Mutations in a minibinder against a Streptomyces FMN reductase

A tyrosine on a strand of the target, an NADPH-dependent FMN reductase from Streptomyces, lay where the helix and first strand of a 63-residue minibinder both met the site. All structures and binding effects described here were computed, not measured.

Target sequence: MTDLAPWLDRADAFVIVTPEYNHTFPASLKNAIDWYVDAWKAKPVAFVSYGGMAGGLRAVADMRGIFPGLHSVTVRDSVCFPNDQEHFDAEGRPADPENCATAAKTMFDQLAWWGHVLSDARARQPYPG

Starting binder: MRRPVRVLVLIVVAADDGRELSERERRRVEASRRALRRIREMIAPHRELLDFPIIPLPTPPRN

The two are predicted to dock like this:
Amino acid sequence: MTDLAPWLDRADAFVIVTPEYNHTFPASLKNAIDWYVDAWKAKPVAFVSYGGMAGGLRAVADMRGIFPGLHSVTVRDSVCFPNDQEHFDAEGRPADPENCATAAKTMFDQLAWWGHVLSDARARQPYPG
Amino acid sequence: MRRPVRVLVLIVVAADDGRELSERERRRVEASRRALRRIREMIAPHRELLDFPIIPLPTPPRN
Repeated sequence: MTDLAPWLDRADAFVIVTPEYNHTFPASLKNAIDWYVDAWKAKPVAFVSYGGMAGGLRAVADMRGIFPGLHSVTVRDSVCFPNDQEHFDAEGRPADPENCATAAKTMFDQLAWWGHVLSDARARQPYPG
Repeated sequence: MRRPVRVLVLIVVAADDGRELSERERRRVEASRRALRRIREMIAPHRELLDFPIIPLPTPPRN
């Protein structure tokens, strides 16, 4: 496994971008999460997913069960990219690019809010757990 | 101005194992590449919050 520990330990917050394989997230992602069990503690995690008709929503749903078990909080808003999501207007351009940007802004604002709150908390007192 | 939140982005991507792909597999790889391009474009305006690199996590090719 590539040594991710220095980056994970120094981070205040995480974004996980994943495809959906066979109705959930890929096994290799779970393996990476399990190698670094303490790095997630008292830090927020946001999700971006892609693939399939549902854009990876089942993978995200499964991950929302995992990270609380590692003492992490999950950011409420996420962004997904279903297959065939592009719809074209009369000039052949993709529809709804502003909707993607708005969803991303909401997710990143929430992530930053949680990141500041929890970083300040960890600086004042070690996480009890 | 307080310090920016250090956000680490982890992107799970299919590894290229050099295996010849069926037409269906090629279509899925291209769809994934399009989605990942859009995701990187979505993240780019928020790089001011990101002090860390984006780290790819390879996964075996999709079955």

That tyrosine was Tyr50. The binder's first strand paired with target residues Asp12 to Val17, and its helix lay across target Val48, Tyr50 and Phe81. Each variant carried one binder mutation and was compared with the parent sequence, the best design up to that point.

The main point about p.Leu8Pro was that it greatly weakened the predicted interaction. Leu8, in the first strand, had rested against target Trp7, Leu8 and Phe14 and made backbone hydrogen bonds with Ala13 and Val15. The pose shifted, and proline bonded with target Asp12 and Ala13 instead. Having no amide hydrogen, it probably disrupted the strand pairing.

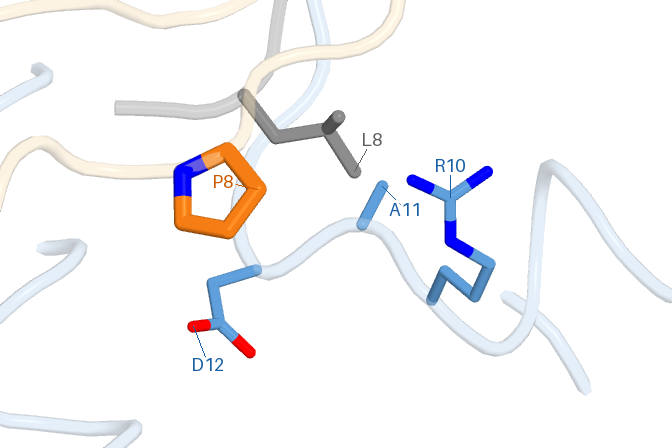
p.Leu8Pro near target Arg10, Ala11 and Asp12, with the old binder laid onto the new pose (old side chain gray, new orange, target residues blue). Each close-up shows one of several predicted models, with close polar atoms joined by dashes; the discussion ignores those that don't recur across predictions.

Taken on its own, p.Arg6Phe appeared neutral for predicted binding. This strand position exchanged a salt bridge with target Asp12 for contact with Trp7, Arg10 and Ala11. Its backbone bonds to Asp12 and Ala13 persisted and may have mattered more than the charge.

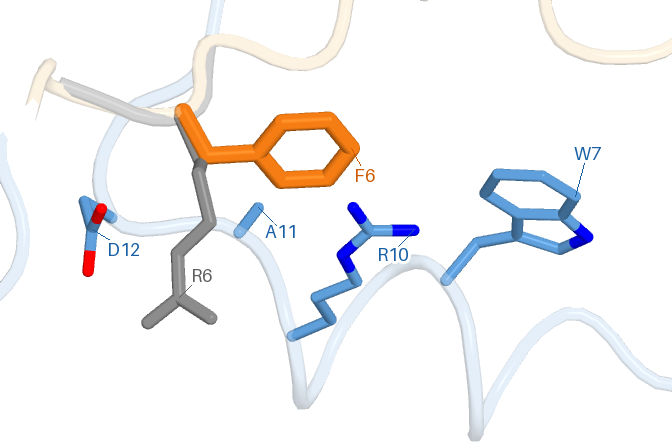
p.Arg6Phe with target Trp7, Arg10, Ala11 and Asp12.

With p.Ala14Ile, computed binding held steady. Further along the strand, isoleucine settled against target Tyr21, which alanine had only grazed, but the added contact brought no evident benefit.

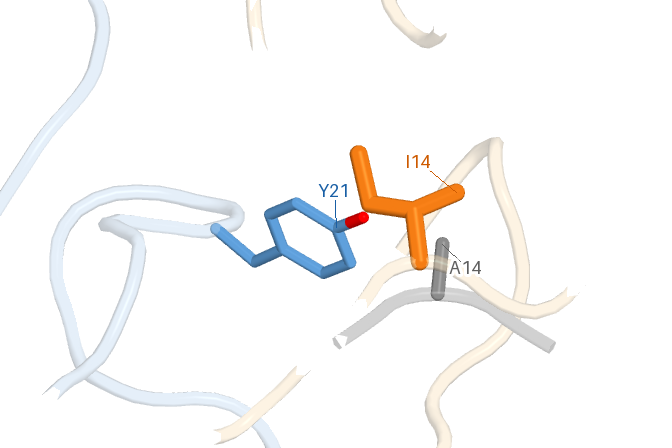
p.Ala14Ile beside target Tyr21.

In the models, p.Ile39Phe seemed to help binding. This helix position kept its contacts with target Val17, Val48 and Phe81, left Tyr50 and reached Val15, while binder Ser32 gained a hydrogen bond to Tyr50. The larger aromatic side chain plausibly filled this hydrophobic patch better. The variant became the parent sequence.

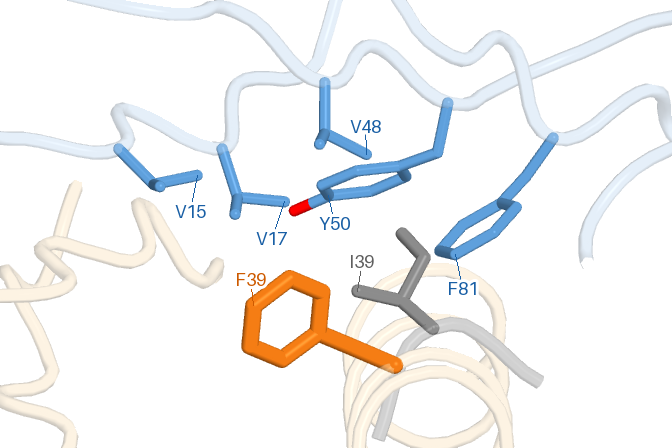
p.Ile39Phe among target Val15, Val17, Val48, Tyr50 and Phe81.

Introduced into the new parent, p.Leu8Pro sharply weakened the predicted interaction. The pose moved again, and the position lost target Trp7, Leu8 and Phe14 along with its backbone bond to Val15. The improved helix evidently could not compensate for a disturbed strand.

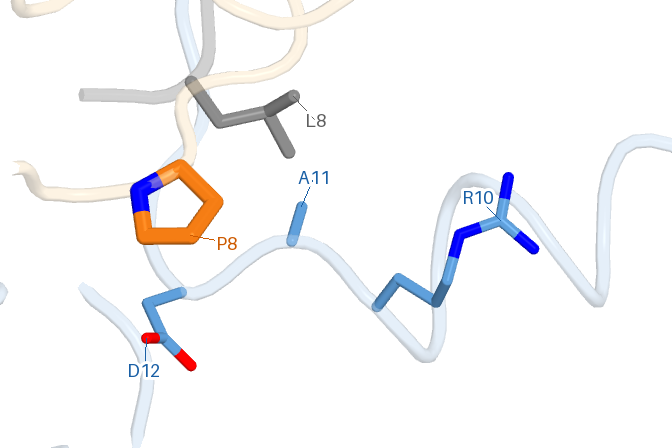
p.Leu8Pro near target Arg10, Ala11 and Asp12, with the old binder laid onto the new pose.

By itself, p.Val5Thr appeared to make no difference to modelled binding. In the binder's N-terminal loop, the similarly sized but more polar threonine stayed against target Gly115 and let go of His116.

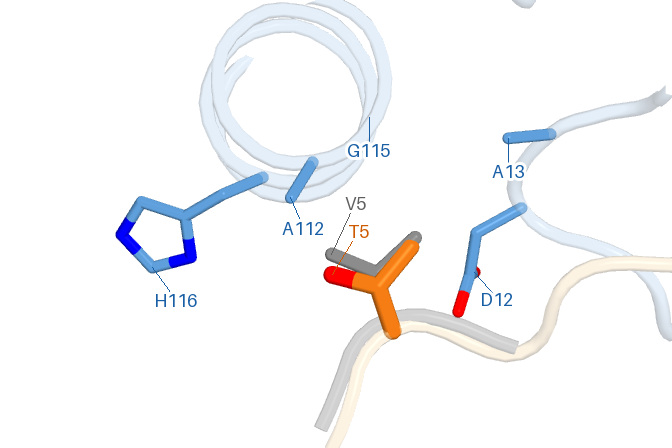
p.Val5Thr near target Ala112, Gly115 and His116.

For p.Arg3Trp, predicted binding stayed level with the parent. Arginine in the same loop had only brushed target His116, whereas the new residue made a backbone hydrogen bond to it. The salt bridge from binder Arg2 to target Asp120 lapsed.

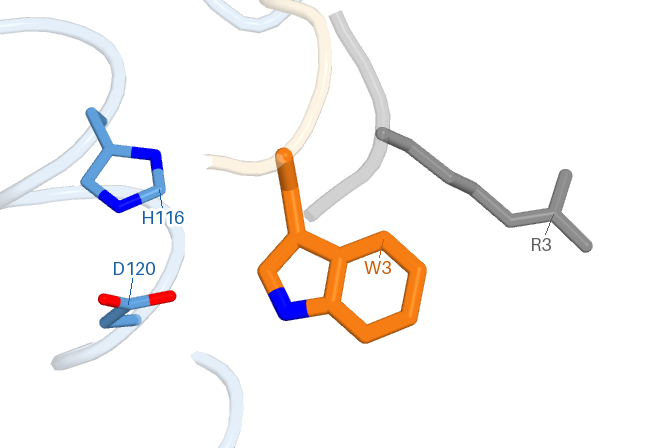
p.Arg3Trp with target His116 and Asp120.

The computed effect of p.Arg38Leu seemed neutral. Leucine kept the helix in contact with target Phe81 but could not reproduce arginine's salt bridge to Asp84 or its hydrogen bond to the Pro82 backbone. Binder Arg34 took up a bond to Pro82, perhaps compensating.

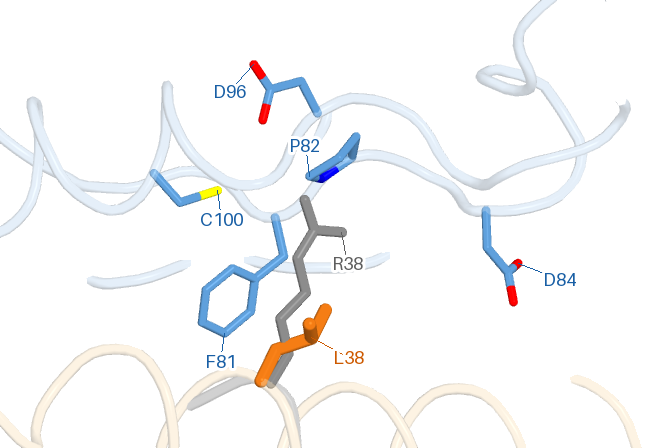
p.Arg38Leu near target Phe81, Pro82 and Asp84.

The mutation p.Arg3Leu left the predicted interaction essentially alone. Like arginine, leucine scarcely reached target His116, suggesting that this loop side chain contributed little.

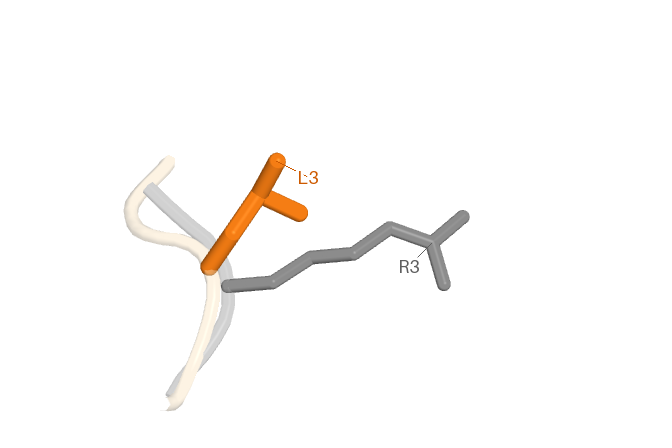
p.Arg3Leu, with no target residue close enough to be drawn.

In isolation, p.Val12Phe appeared neutral for predicted binding. This strand residue traded target Thr18 and Pro19 for Ile16 and Ala32, retaining Leu29 and its backbone bonds to Val17 and Tyr50. One set of largely nonpolar contacts apparently substituted for another.

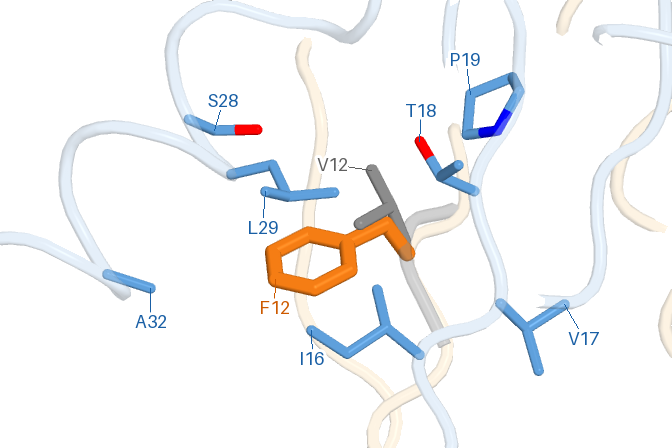
p.Val12Phe among target Ile16, Thr18, Pro19, Leu29 and Ala32.

With p.Pro58Lys, modelled binding held steady. Both residues, in the binder's second strand, made only marginal contact with target Ser28, and the new charge found no partner on the target.

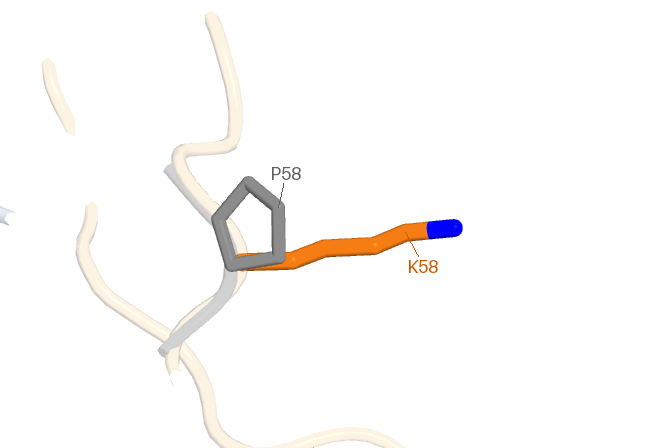
p.Pro58Lys, with no target residue near enough to be drawn.

In the models, p.Arg34Val seemed neither to help nor to hurt binding. Arginine had extended from the helix to target Gln85, while the shorter valine made no lasting contact, so that interaction looked dispensable.

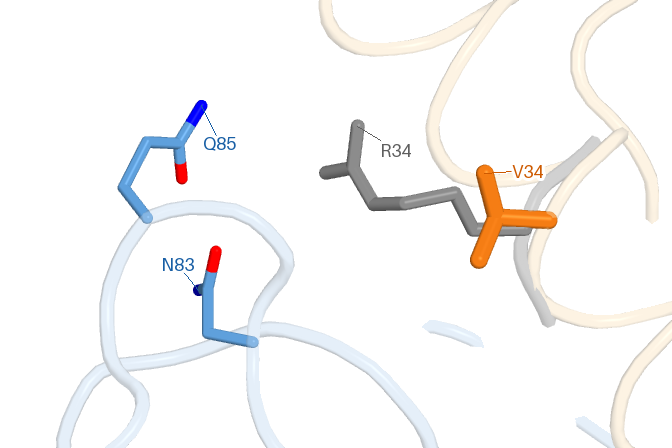
p.Arg34Val near target Asn83 and Gln85.

The mutation p.Met42Ile left the computed interaction much as it was. Methionine in the helix had lain against target Val79, Phe81, Ala104 and Phe108. The shorter, branched isoleucine retained only Phe81 and Ala104, which apparently sufficed.

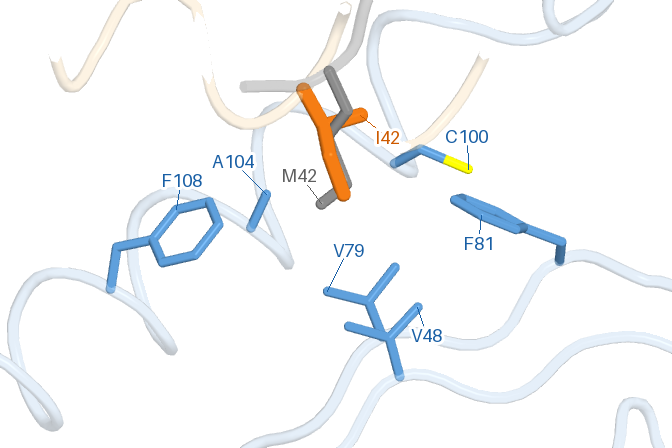
p.Met42Ile near target Val79, Phe81, Ala104 and Phe108.

Taken alone, p.Val13Ile appeared neutral for predicted binding. An extra carbon at this first-strand position left the contact with target Tyr50 as faint as before.

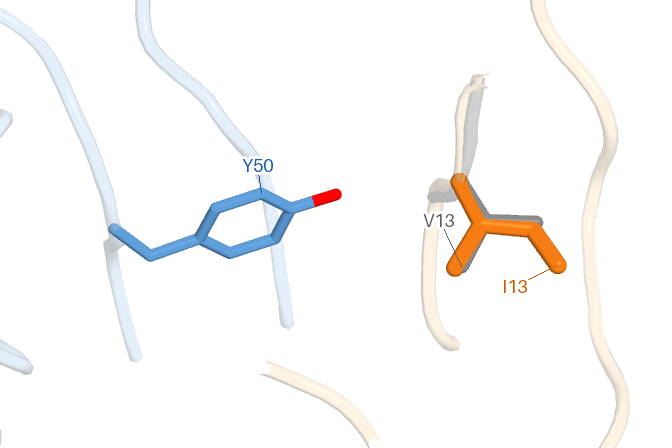
p.Val13Ile beside target Tyr50.

For p.Arg2Asn, predicted binding remained comparable to the parent. Asparagine gave up both the contact with target His116 and the salt bridge to Asp120, implying that the tip of this loop provided little anchoring.

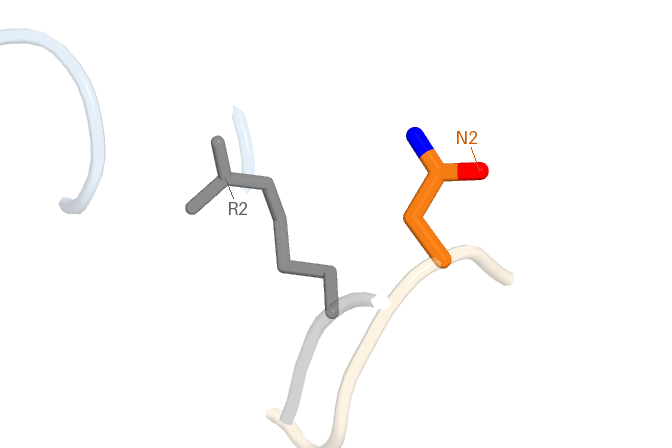
p.Arg2Asn, with the old binder laid onto the new pose and no target residue close enough to be drawn.

The computed effect of p.Val13Glu seemed to be stronger binding. Glutamate, like valine, hardly met target Tyr50, so its own contacts did not explain the gain. Elsewhere, binder Val7 gained target Phe14 and Val15, and binder Phe52 left target Trp7 and Arg10, suggesting an indirect effect. This variant, which retained p.Ile39Phe, became the parent sequence.

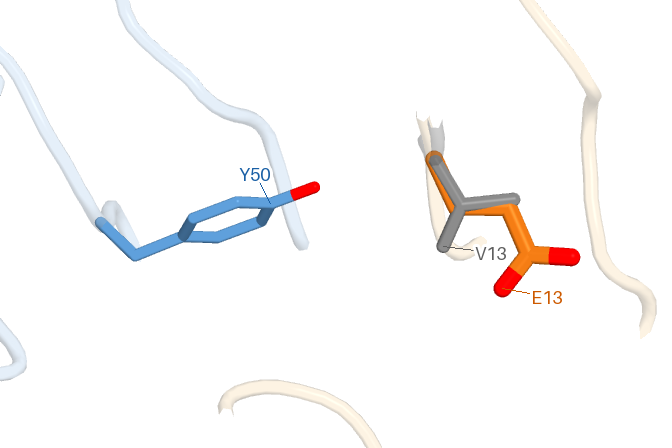
p.Val13Glu beside target Tyr50.

The mutation p.Met42Leu left the predicted interaction about unchanged. Leucine lost target Val79 and Phe108, gained Cys100 and, like isoleucine, kept Phe81 and Ala104. This patch seemed to accept hydrophobic side chains of differing shape.

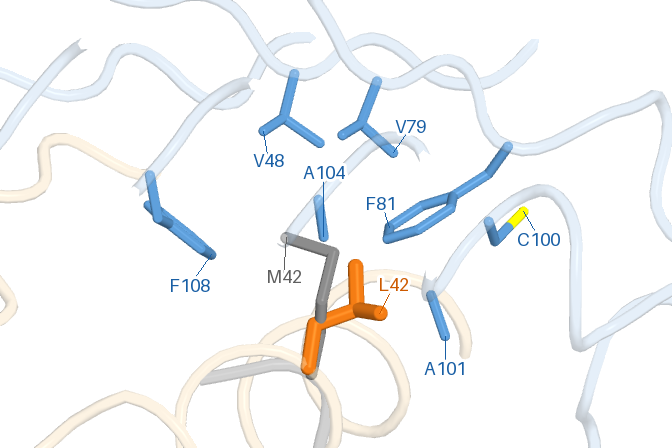
p.Met42Leu near target Val79, Phe81, Cys100, Ala104 and Phe108.

On its own, p.His46Tyr appeared strongly to disfavor modelled binding. Histidine, in the loop after the helix, had nestled against target Lys105 and Phe108. Tyrosine kept Phe108 but met Lys105 through a hydrogen bond to its backbone. Elsewhere, binder Val7 lost target Phe14, and binder Phe52 returned to target Trp7 and Arg10. The larger ring may have unsettled the wider interface, although the local contacts did not account for so large a loss.

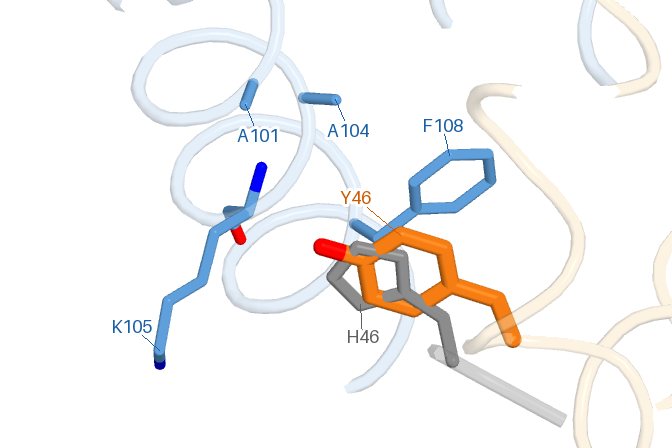
p.His46Tyr near target Ala101, Ala104, Lys105 and Phe108.

The best design overall was p.Val13Glu + p.Ile39Phe. It was predicted to bind far better than the starting binder, with a confidently modelled interface.

Final binder: MRRPVRVLVLIVEAADDGRELSERERRRVEASRRALRRFREMIAPHRELLDFPIIPLPTPPRN

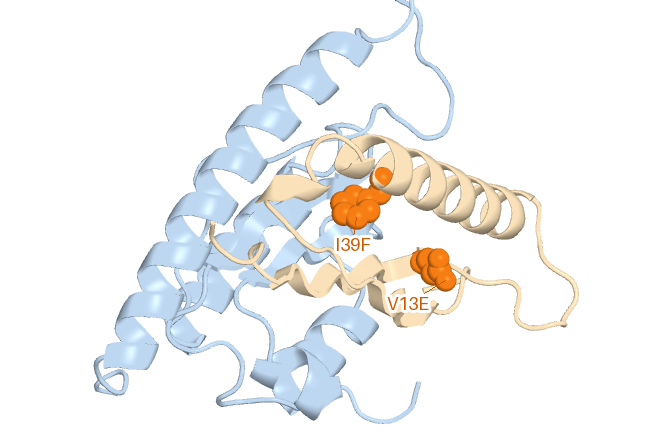
The final complex, with the target pale blue, the binder pale orange and the side chains of p.Val13Glu + p.Ile39Phe as orange spheres.

For this target, the predictions favored an unbroken strand across binder positions 6 to 12, paired with target Asp12 to Val17, with leucine at position 8 against target Trp7, Leu8 and Phe14. On the helix, they favored aromatic phenylalanine over isoleucine at position 39, facing target Val15, Val17, Val48 and Phe81. Methionine, isoleucine and leucine served about equally at position 42, against target Phe81 and Ala104, as did valine and phenylalanine at position 12. Glutamate was preferred at position 13, for reasons that remained unclear, and histidine at position 46, beside target Lys105 and Phe108. The arginines at binder positions 2, 3, 6, 34 and 38 could each be replaced with little predicted effect. The mutations to avoid were proline at position 8 and tyrosine at position 46.